Target, the Phascolarctobacterium UPF0102 protein HMPREF9443_01567: MSTPSRSSLGKYGEDFACRYLQNMGYKLLARNFRCHRYGEIDLIVEKSGCISFIEVKTRASTRFGRPIEAVTPAKQRKIHRCAEYYLQCRGLLEQPPVLSFDVVEIIIESTAAISIRHWPHCF

Starting design, an 88-residue minibinder: MKKLEEANKLLRSFLEAMASEEGSFSAPVKEVLLKSQIQEIKRESGAKVDLERGIIYYSKKQLSKVFAIAFVNLVKNGLIKAENPELQ

Predicted starting complex, target first:
Amino acid sequence: MSTPSRSSLGKYGEDFACRYLQNMGYKLLARNFRCHRYGEIDLIVEKSGCISFIEVKTRASTRFGRPIEAVTPAKQRKIHRCAEYYLQCRGLLEQPPVLSFDVVEIIIESTAAISIRHWPHCF
Amino acid sequence: MKKLEEANKLLRSFLEAMASEEGSFSAPVKEVLLKSQIQEIKRESGAKVDLERGIIYYSKKQLSKVFAIAFVNLVKNGLIKAENPELQ
Repeated sequence: MSTPSRSSLGKYGEDFACRYLQNMGYKLLARNFRCHRYGEIDLIVEKSGCISFIEVKTRASTRFGRPIEAVTPAKQRKIHRCAEYYLQCRGLLEQPPVLSFDVVEIIIESTAAISIRHWPHCF
Repeated sequence: MKKLEEANKLLRSFLEAMASEEGSFSAPVKEVLLKSQIQEIKRESGAKVDLERGIIYYSKKQLSKVFAIAFVNLVKNGLIKAENPELQ
């Protein structure tokens, strides 16, 4: 069984993360939310009054046990700025709800083993 | 159990489809998904379904959604485990 290419895995990872979070009771607010100067947020979800900004990391590997790769400080700054833009677009900037910046990691192995790791408040 | 083996076969077929150069695929799901879950796949991914035979027909472009919806429903049905290494 062959491992799919890294570029194709990103779409699978986002679909898995989205469906997984919805199954856990999150409401999808936006997907691939683009902020021209700041980039893109993979998923924006809401649960219990908390808006979570999700970075999805996708791996196709037999290397279970590897530490999750940290979101670089540069990427963190871009995501935070994009989140501010989102809140401004929604009229929430002056009285924002509780916010969370999360990582969801999806590991898809050649044996069809799939791991989903959700790290709330990760950055 | 027989259903656990069928669920694993289904997941492996999606991985084989991910690696394949073919553009269209079919998968029997009758033993592992409820009819409502098969209809969910149709609605959310656009895949075609034969509900009587429990077969889904999907394109390479539909594969990511079909795979994700099937995976979550196999977890709901108790046929596979999702690992959640969250420490909170």

The site on the target joins a helical face, carrying Tyr12, Asp15, Phe16, Arg19, Tyr20 and Asn23, to the strands and loop from Ile108 to His118, with Pro4 nearby. The binder lays helix 3 against the helical face, while helix 2 supplies a salt bridge to target Arg19. Helix 1 and the C-terminal loop reach the strands.

All structures and binding outcomes here are computed predictions, not experimental findings. Each round mutates the current lead, the best binder design so far.

## Round 1: Asn84→Ser

Asn84, in the binder's C-terminal loop, rests against target Tyr20 and hydrogen-bonds to it. True or false: relative to the starting design, Asn84→Ser would favor binding?

Result: False; it is predicted to disfavor binding. The variant has no reliable bound pose. Serine is shorter and may not reach the tyrosine.

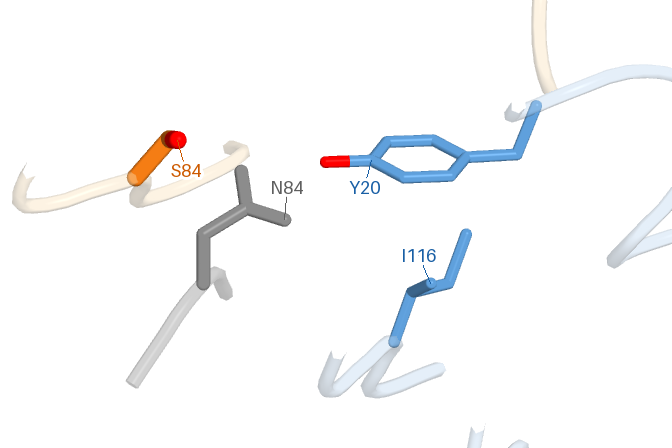
Asn84→Ser is overlaid on the earlier design's pose, with the old side chain gray, the new one orange, and target Tyr20 and Ile116 blue. These views use one predicted model apiece and draw its polar contacts as dashes; the text goes by what most predictions agree on, which may be fewer bonds.

## Round 2: Phe67→Tyr

Binder Phe67, on helix 3, nestles among target Tyr12, Phe16 and Ile114. What happens to binding in the Phe67→Tyr variant?

Result: It likely goes down sharply. No convincing complex emerges, perhaps because the added hydroxyl is costly to bury among mostly nonpolar groups.

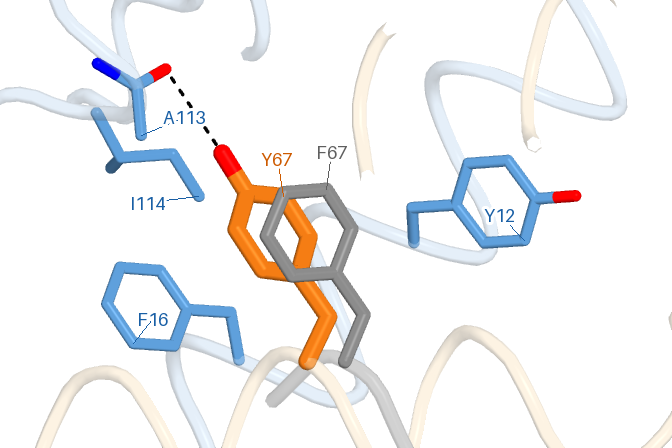
Phe67→Tyr appears with target Tyr12, Phe16 and Ile114.

## Round 3: Ala68→Asp

Ala68, on binder helix 3, lies against target Asp15, Phe16 and Arg19. Ala68→Asp: keep or toss, binding-wise?

Result: Toss; predicted binding worsens greatly. The binder's placement becomes uncertain. Aspartate probably crowds a tight spot and repels target Asp15, despite the nearby arginine.

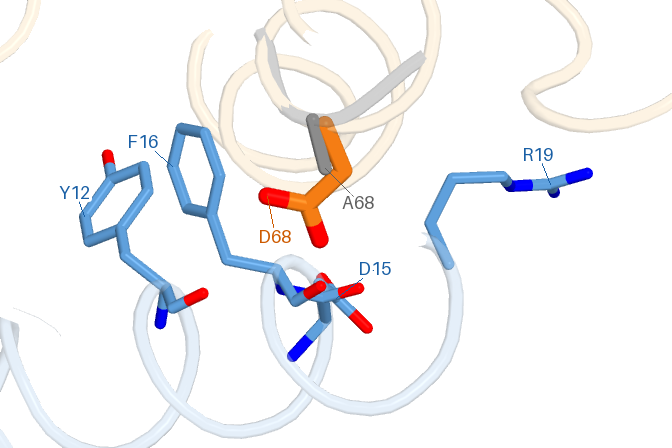
Ala68→Asp is overlaid on the earlier pose beside target Asp15, Phe16 and Arg19.

## Round 4: Arg12→Leu

Binder Arg12, on helix 1, only grazes target Thr111 and Ala112. Would Arg12→Leu be a step backward for this binder?

Result: Yes, modelled binding is far worse. The variant cannot be placed with confidence, and the arginine's faint contacts do not explain so large a loss.

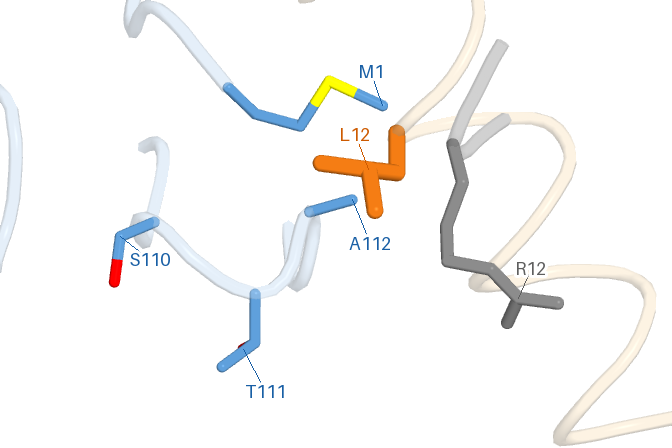
Arg12→Leu is shown near target Ser110, Thr111 and Ala112.

## Round 5: Lys76→Tyr

Lys76, on binder helix 3, leans on target Asn23. True or false: relative to the current lead, Lys76→Tyr would favor binding?

Result: False; it is expected to disfavor binding strongly. No dependable pose is found. A rigid ring may fit this polar spot less well than flexible, charged lysine.

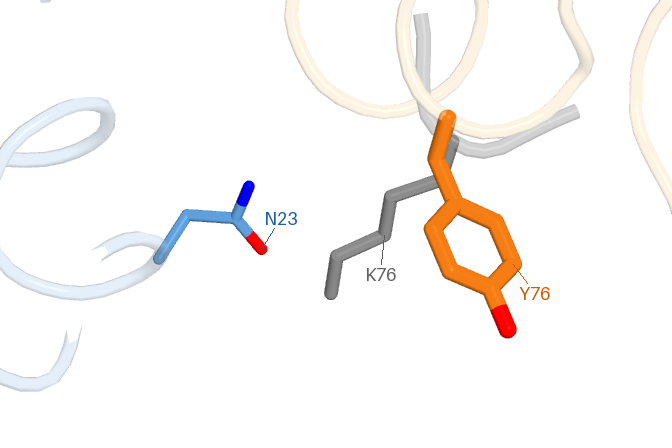
Lys76→Tyr is drawn with target Asn23.

## Round 6: Phe67→Val

The ring of binder Phe67 spans target Tyr12, Phe16 and Ile114. What happens to binding with Phe67→Val?

Result: It likely goes down. The bound arrangement is unclear, but valine is probably too short to bridge these residues. Together with round 2, this suggests a need for both bulk and nonpolar character.

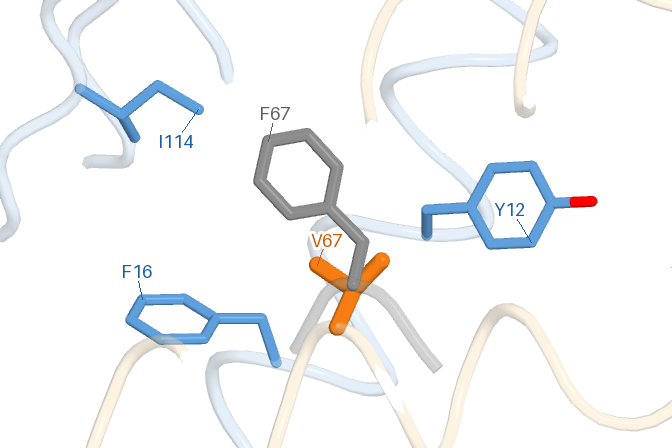
Phe67→Val is shown among target Tyr12, Phe16 and Ile114.

## Round 7: Leu15→Tyr

Binder Leu15, on helix 1, touches target Ser110 and Ala112. Leu15→Tyr: keep or toss?

Result: Keep; predicted binding improves, and this variant becomes the current lead. Tyrosine retains both contacts and adds target Pro4, Ile108 and Glu109. Its longer, flat side chain seems to bridge the target's N-terminal segment and its strands.

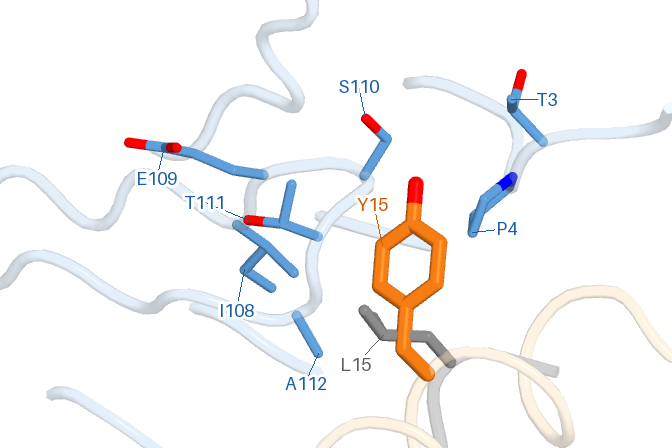
Leu15→Tyr appears with target Pro4, Ile108, Glu109, Ser110 and Ala112.

## Round 8: Val72→Leu

Val72, on binder helix 3, sits against target Arg19 and Asn23. Would Val72→Leu be a step backward?

Result: Yes, computed binding worsens a great deal. There is no trustworthy pose to inspect. Leucine generally suits helices, so the trouble may be too little room for its extra length.

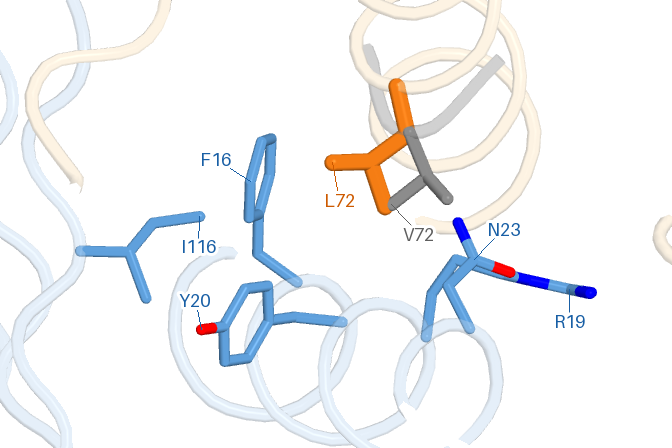
Val72→Leu is drawn beside target Phe16, Arg19, Tyr20 and Asn23.

## Round 9: Leu63→Val, Glu86→Asp and Gln88→Asn

Binder Leu63, on helix 3, contacts target Tyr12. In the binder's C-terminal loop, Glu86 brushes target Trp119, and Gln88 has no regular partner. True or false: Leu63→Val, Glu86→Asp and Gln88→Asn together would favor binding?

Result: False; they are predicted to disfavor it heavily. The complex is poorly defined. Shortening binder Leu63 could loosen its hold on target Tyr12, but no mutation can be singled out.

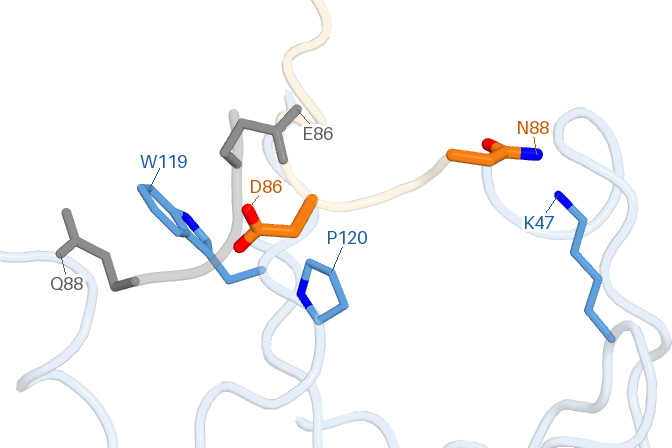
Glu86→Asp and Gln88→Asn are shown with target Lys47, Trp119 and Pro120.

## Round 10: Tyr15→Ile

Binder Tyr15 covers target Pro4, Ile108, Glu109, Ser110 and Ala112. What happens to binding in the Tyr15→Ile variant?

Result: It likely goes down. Isoleucine reaches only target Ser110 and Ala112, as leucine does, and binder Ala68 loses contact with target Arg19. The smaller footprint plausibly accounts for the decline.

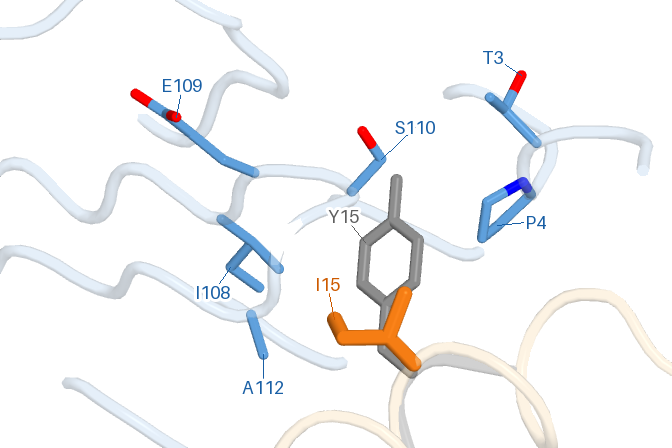
Tyr15→Ile appears beside target Pro4, Ile108, Ser110 and Ala112.

## Round 11: Pro85→Gly

In the current lead, loop residue Pro85 makes no consistent contact with the target. Pro85→Gly: keep or toss, binding-wise?

Result: Toss; modelled binding worsens. Yet the glycine forms a backbone hydrogen bond with target His118. Binder Glu83 gains another with target Ile116 and a salt bridge to target Arg117, while binder Arg12 settles against target Ala112. These gains do not explain the loss; a floppier loop may cost more to hold in place.

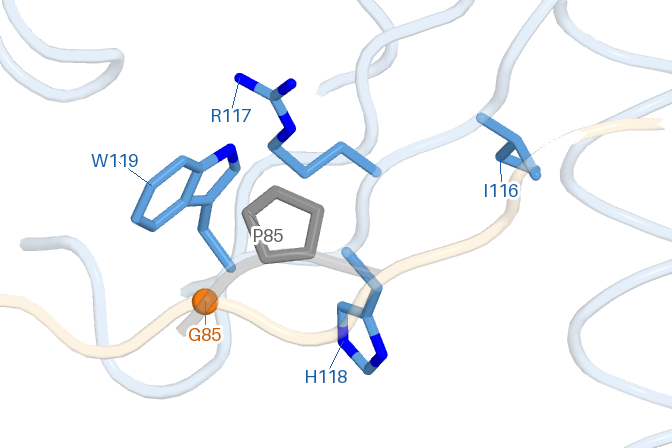
Pro85→Gly is drawn with target Ile116, Arg117, His118 and Trp119.

## Round 12: Leu11→Ile

Binder Leu11, on helix 1, just skims target Ala112. Would Leu11→Ile be a step backward?

Result: Yes, a large one in predicted binding. No clear pose emerges, and the marginal contact explains little. Isoleucine branches close to the backbone, which might disturb how helix 1 sits in this particular design.

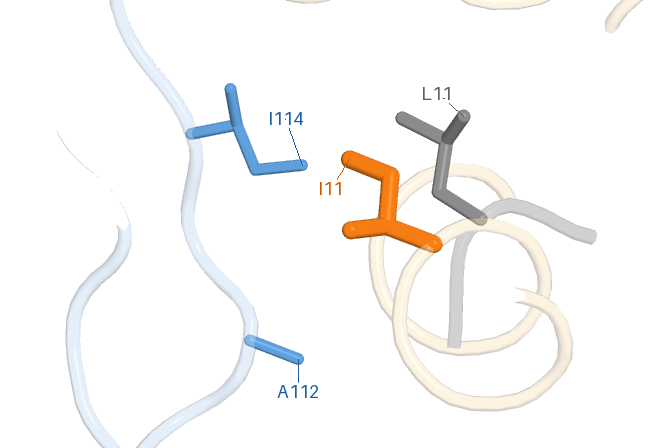
Leu11→Ile is shown near target Ala112 and Ile114.

## Round 13: Tyr15→Phe

Binder Tyr15 lies across target Pro4, Ile108, Glu109, Ser110 and Ala112. True or false: Tyr15→Phe, which keeps the ring without its hydroxyl, would favor binding?

Result: False; expected binding is far weaker. The variant lacks a reliable placement. A ring alone appears insufficient and the hydroxyl seems to matter, although no specific hydrogen bond is seen that would explain why.

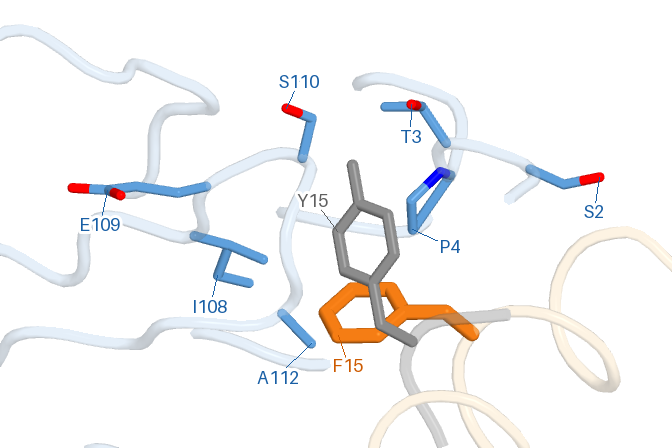
Tyr15→Phe appears with target Pro4, Ile108, Glu109 and Ser110.

## Round 14: Lys65→Pro

Lys65, on binder helix 3, has only glancing contact with target Asp15. What happens to binding with Lys65→Pro?

Result: It likely drops steeply. The pose becomes doubtful. Proline lacks the backbone NH used in helical hydrogen bonds and may distort a helix that carries much of the interface.

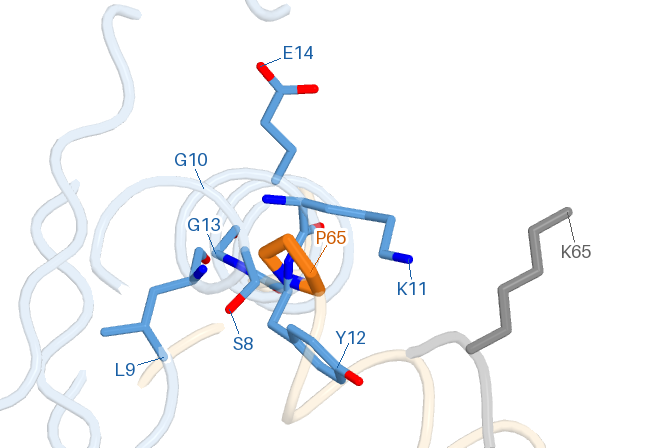
Lys65→Pro is overlaid on the earlier pose, with target residues Ser8 through Glu14.

## Round 15: Leu11→Ile, Met18→Ile and Val72→Trp

On binder helix 1, Leu11 grazes target Ala112, and Met18 meets target Pro4 and Tyr12. On helix 3, Val72 contacts target Arg19 and Asn23. Leu11→Ile, Met18→Ile and Val72→Trp together: keep or toss?

Result: Toss; computed binding is far worse. No credible complex is obtained. Tryptophan may overcrowd position 72, but Leu11→Ile alone is already very costly in this lead, so the blame cannot be apportioned.

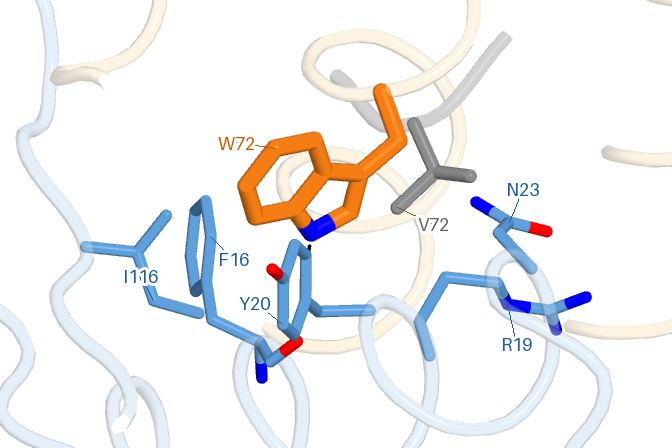
Val72→Trp is shown with target Phe16, Arg19, Tyr20 and Asn23.

## Round 16: Glu31→Val, Lys65→Leu and Phe71→Met

Binder Glu31, in a loop, has no lasting target contact. On helix 3, Lys65 brushes target Asp15, and Phe71 presses against target Phe16, Ile114 and Ile116. Would combining Glu31→Val, Lys65→Leu and Phe71→Met be a step backward?

Result: No, it is predicted to be a large step forward, and all three mutations join the current lead. Binder Val31 still has no steady partner, Leu65 skims target Arg19, and Met71 holds target Phe16 and Ile114 but not Ile116.

Elsewhere, binder Leu11 now fits against target Ala112 and Ile114, and binder Ala19 meets target Pro4. Binder Phe67 and Ala68 lose target Phe16, and binder Lys76 gives up its packing against target Asn23, though a hydrogen bond links them. Flexible methionine may let helix 1 settle closer, but the gain can be credited only to the set.

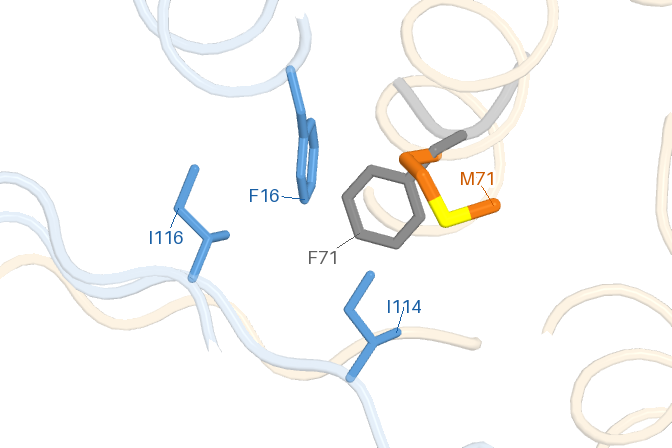
Phe71→Met is drawn beside target Phe16, Ile114 and Ile116.

## Round 17: Leu11→Ile

Binder Leu11 now rests on target Ala112 and Ile114. True or false: relative to this lead, Leu11→Ile would favor binding?

Result: False; predicted binding is about the same, and the lead keeps leucine. Isoleucine holds both contacts, and binder Asn84 gains one with target Pro120. Binder Tyr15 loses target Ser110, binder Phe67 loses target Ile108, and binder Lys76 loses its hydrogen bond to target Asn23. The contrast with round 12 suggests that the repacked interface accommodates isoleucine more easily.

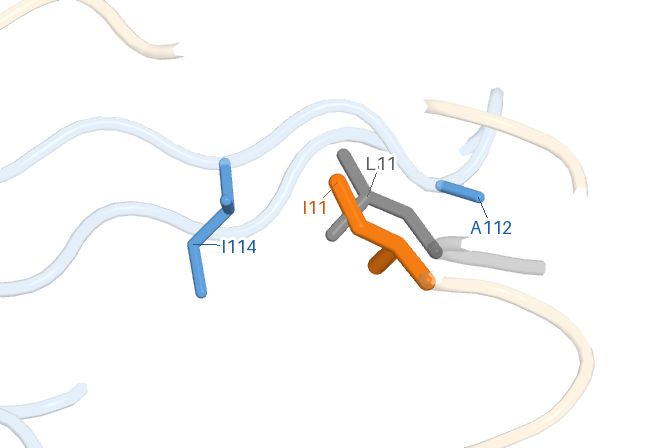
Leu11→Ile appears with target Ala112 and Ile114.

## Round 18: Met18→Tyr

Binder Met18, on helix 1, lies against target Pro4 and Tyr12. What happens to binding in the Met18→Tyr variant?

Result: It likely goes down a long way. Tyrosine contacts target Lys11 and Tyr12 and hydrogen-bonds to target Asp15, but leaves Pro4. Binder Val75 gains target Phe16, while binder Tyr15 loses target Ile108 and Ser110, and binder Ala19 loses target Ser2. The bulky ring may shift helix 1, costing more than the new bond returns.

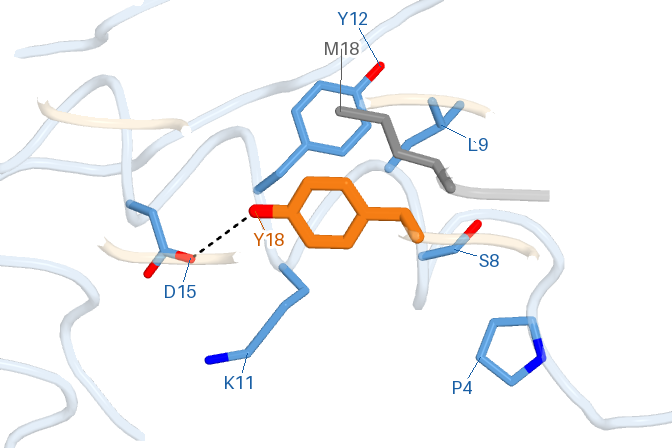
Met18→Tyr is shown with target Pro4, Lys11, Tyr12 and Asp15.

## The best design

The round 16 design is the best overall, with far better predicted binding than the start. It carries Leu15→Tyr, Glu31→Val, Lys65→Leu and Phe71→Met.

Final sequence: MKKLEEANKLLRSFYEAMASEEGSFSAPVKVVLLKSQIQEIKRESGAKVDLERGIIYYSKKQLSLVFAIAMVNLVKNGLIKAENPELQ

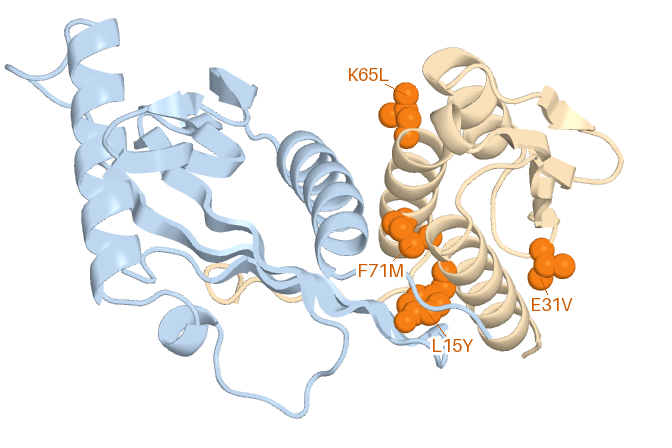
The whole final complex shows the target in pale blue, the binder in pale orange, and side chains that differ from the start as orange spheres.

## What does this target want from a binder?

The predictions favor closely fitted nonpolar side chains over target Tyr12, Phe16 and Ile114. On binder helix 3, that means phenylalanine at 67, a tiny residue at 68 and compact valine at 72. Methionine at 71 is favored in company with Val31 and Leu65. On helix 1, tyrosine at 15 beats leucine, isoleucine and phenylalanine, flexible methionine suits 18, and leucine is the safer choice at 11.

Polar contacts border this core in the final model. Binder Glu40 and Glu44 form salt bridges with target Arg19, while binder Ser64 and Lys76 hydrogen-bond to target Asp15 and Asn23, respectively. The backbones of binder Lys81 and Glu83 pair with the target strand at Ile116 and His118, and the Glu83 side chain forms a salt bridge with target Arg117.

The predictions disfavor a hydroxyl or a small side chain at binder position 67, an acid at 68, proline at 65, added bulk at 72, and tyrosine at 18 or 76. They also favor retaining binder Arg12, Asn84 and Pro85 over the replacements tried. Extra contacts alone do not ensure better predicted binding, and a mutation's effect can change when the rest of the binder changes.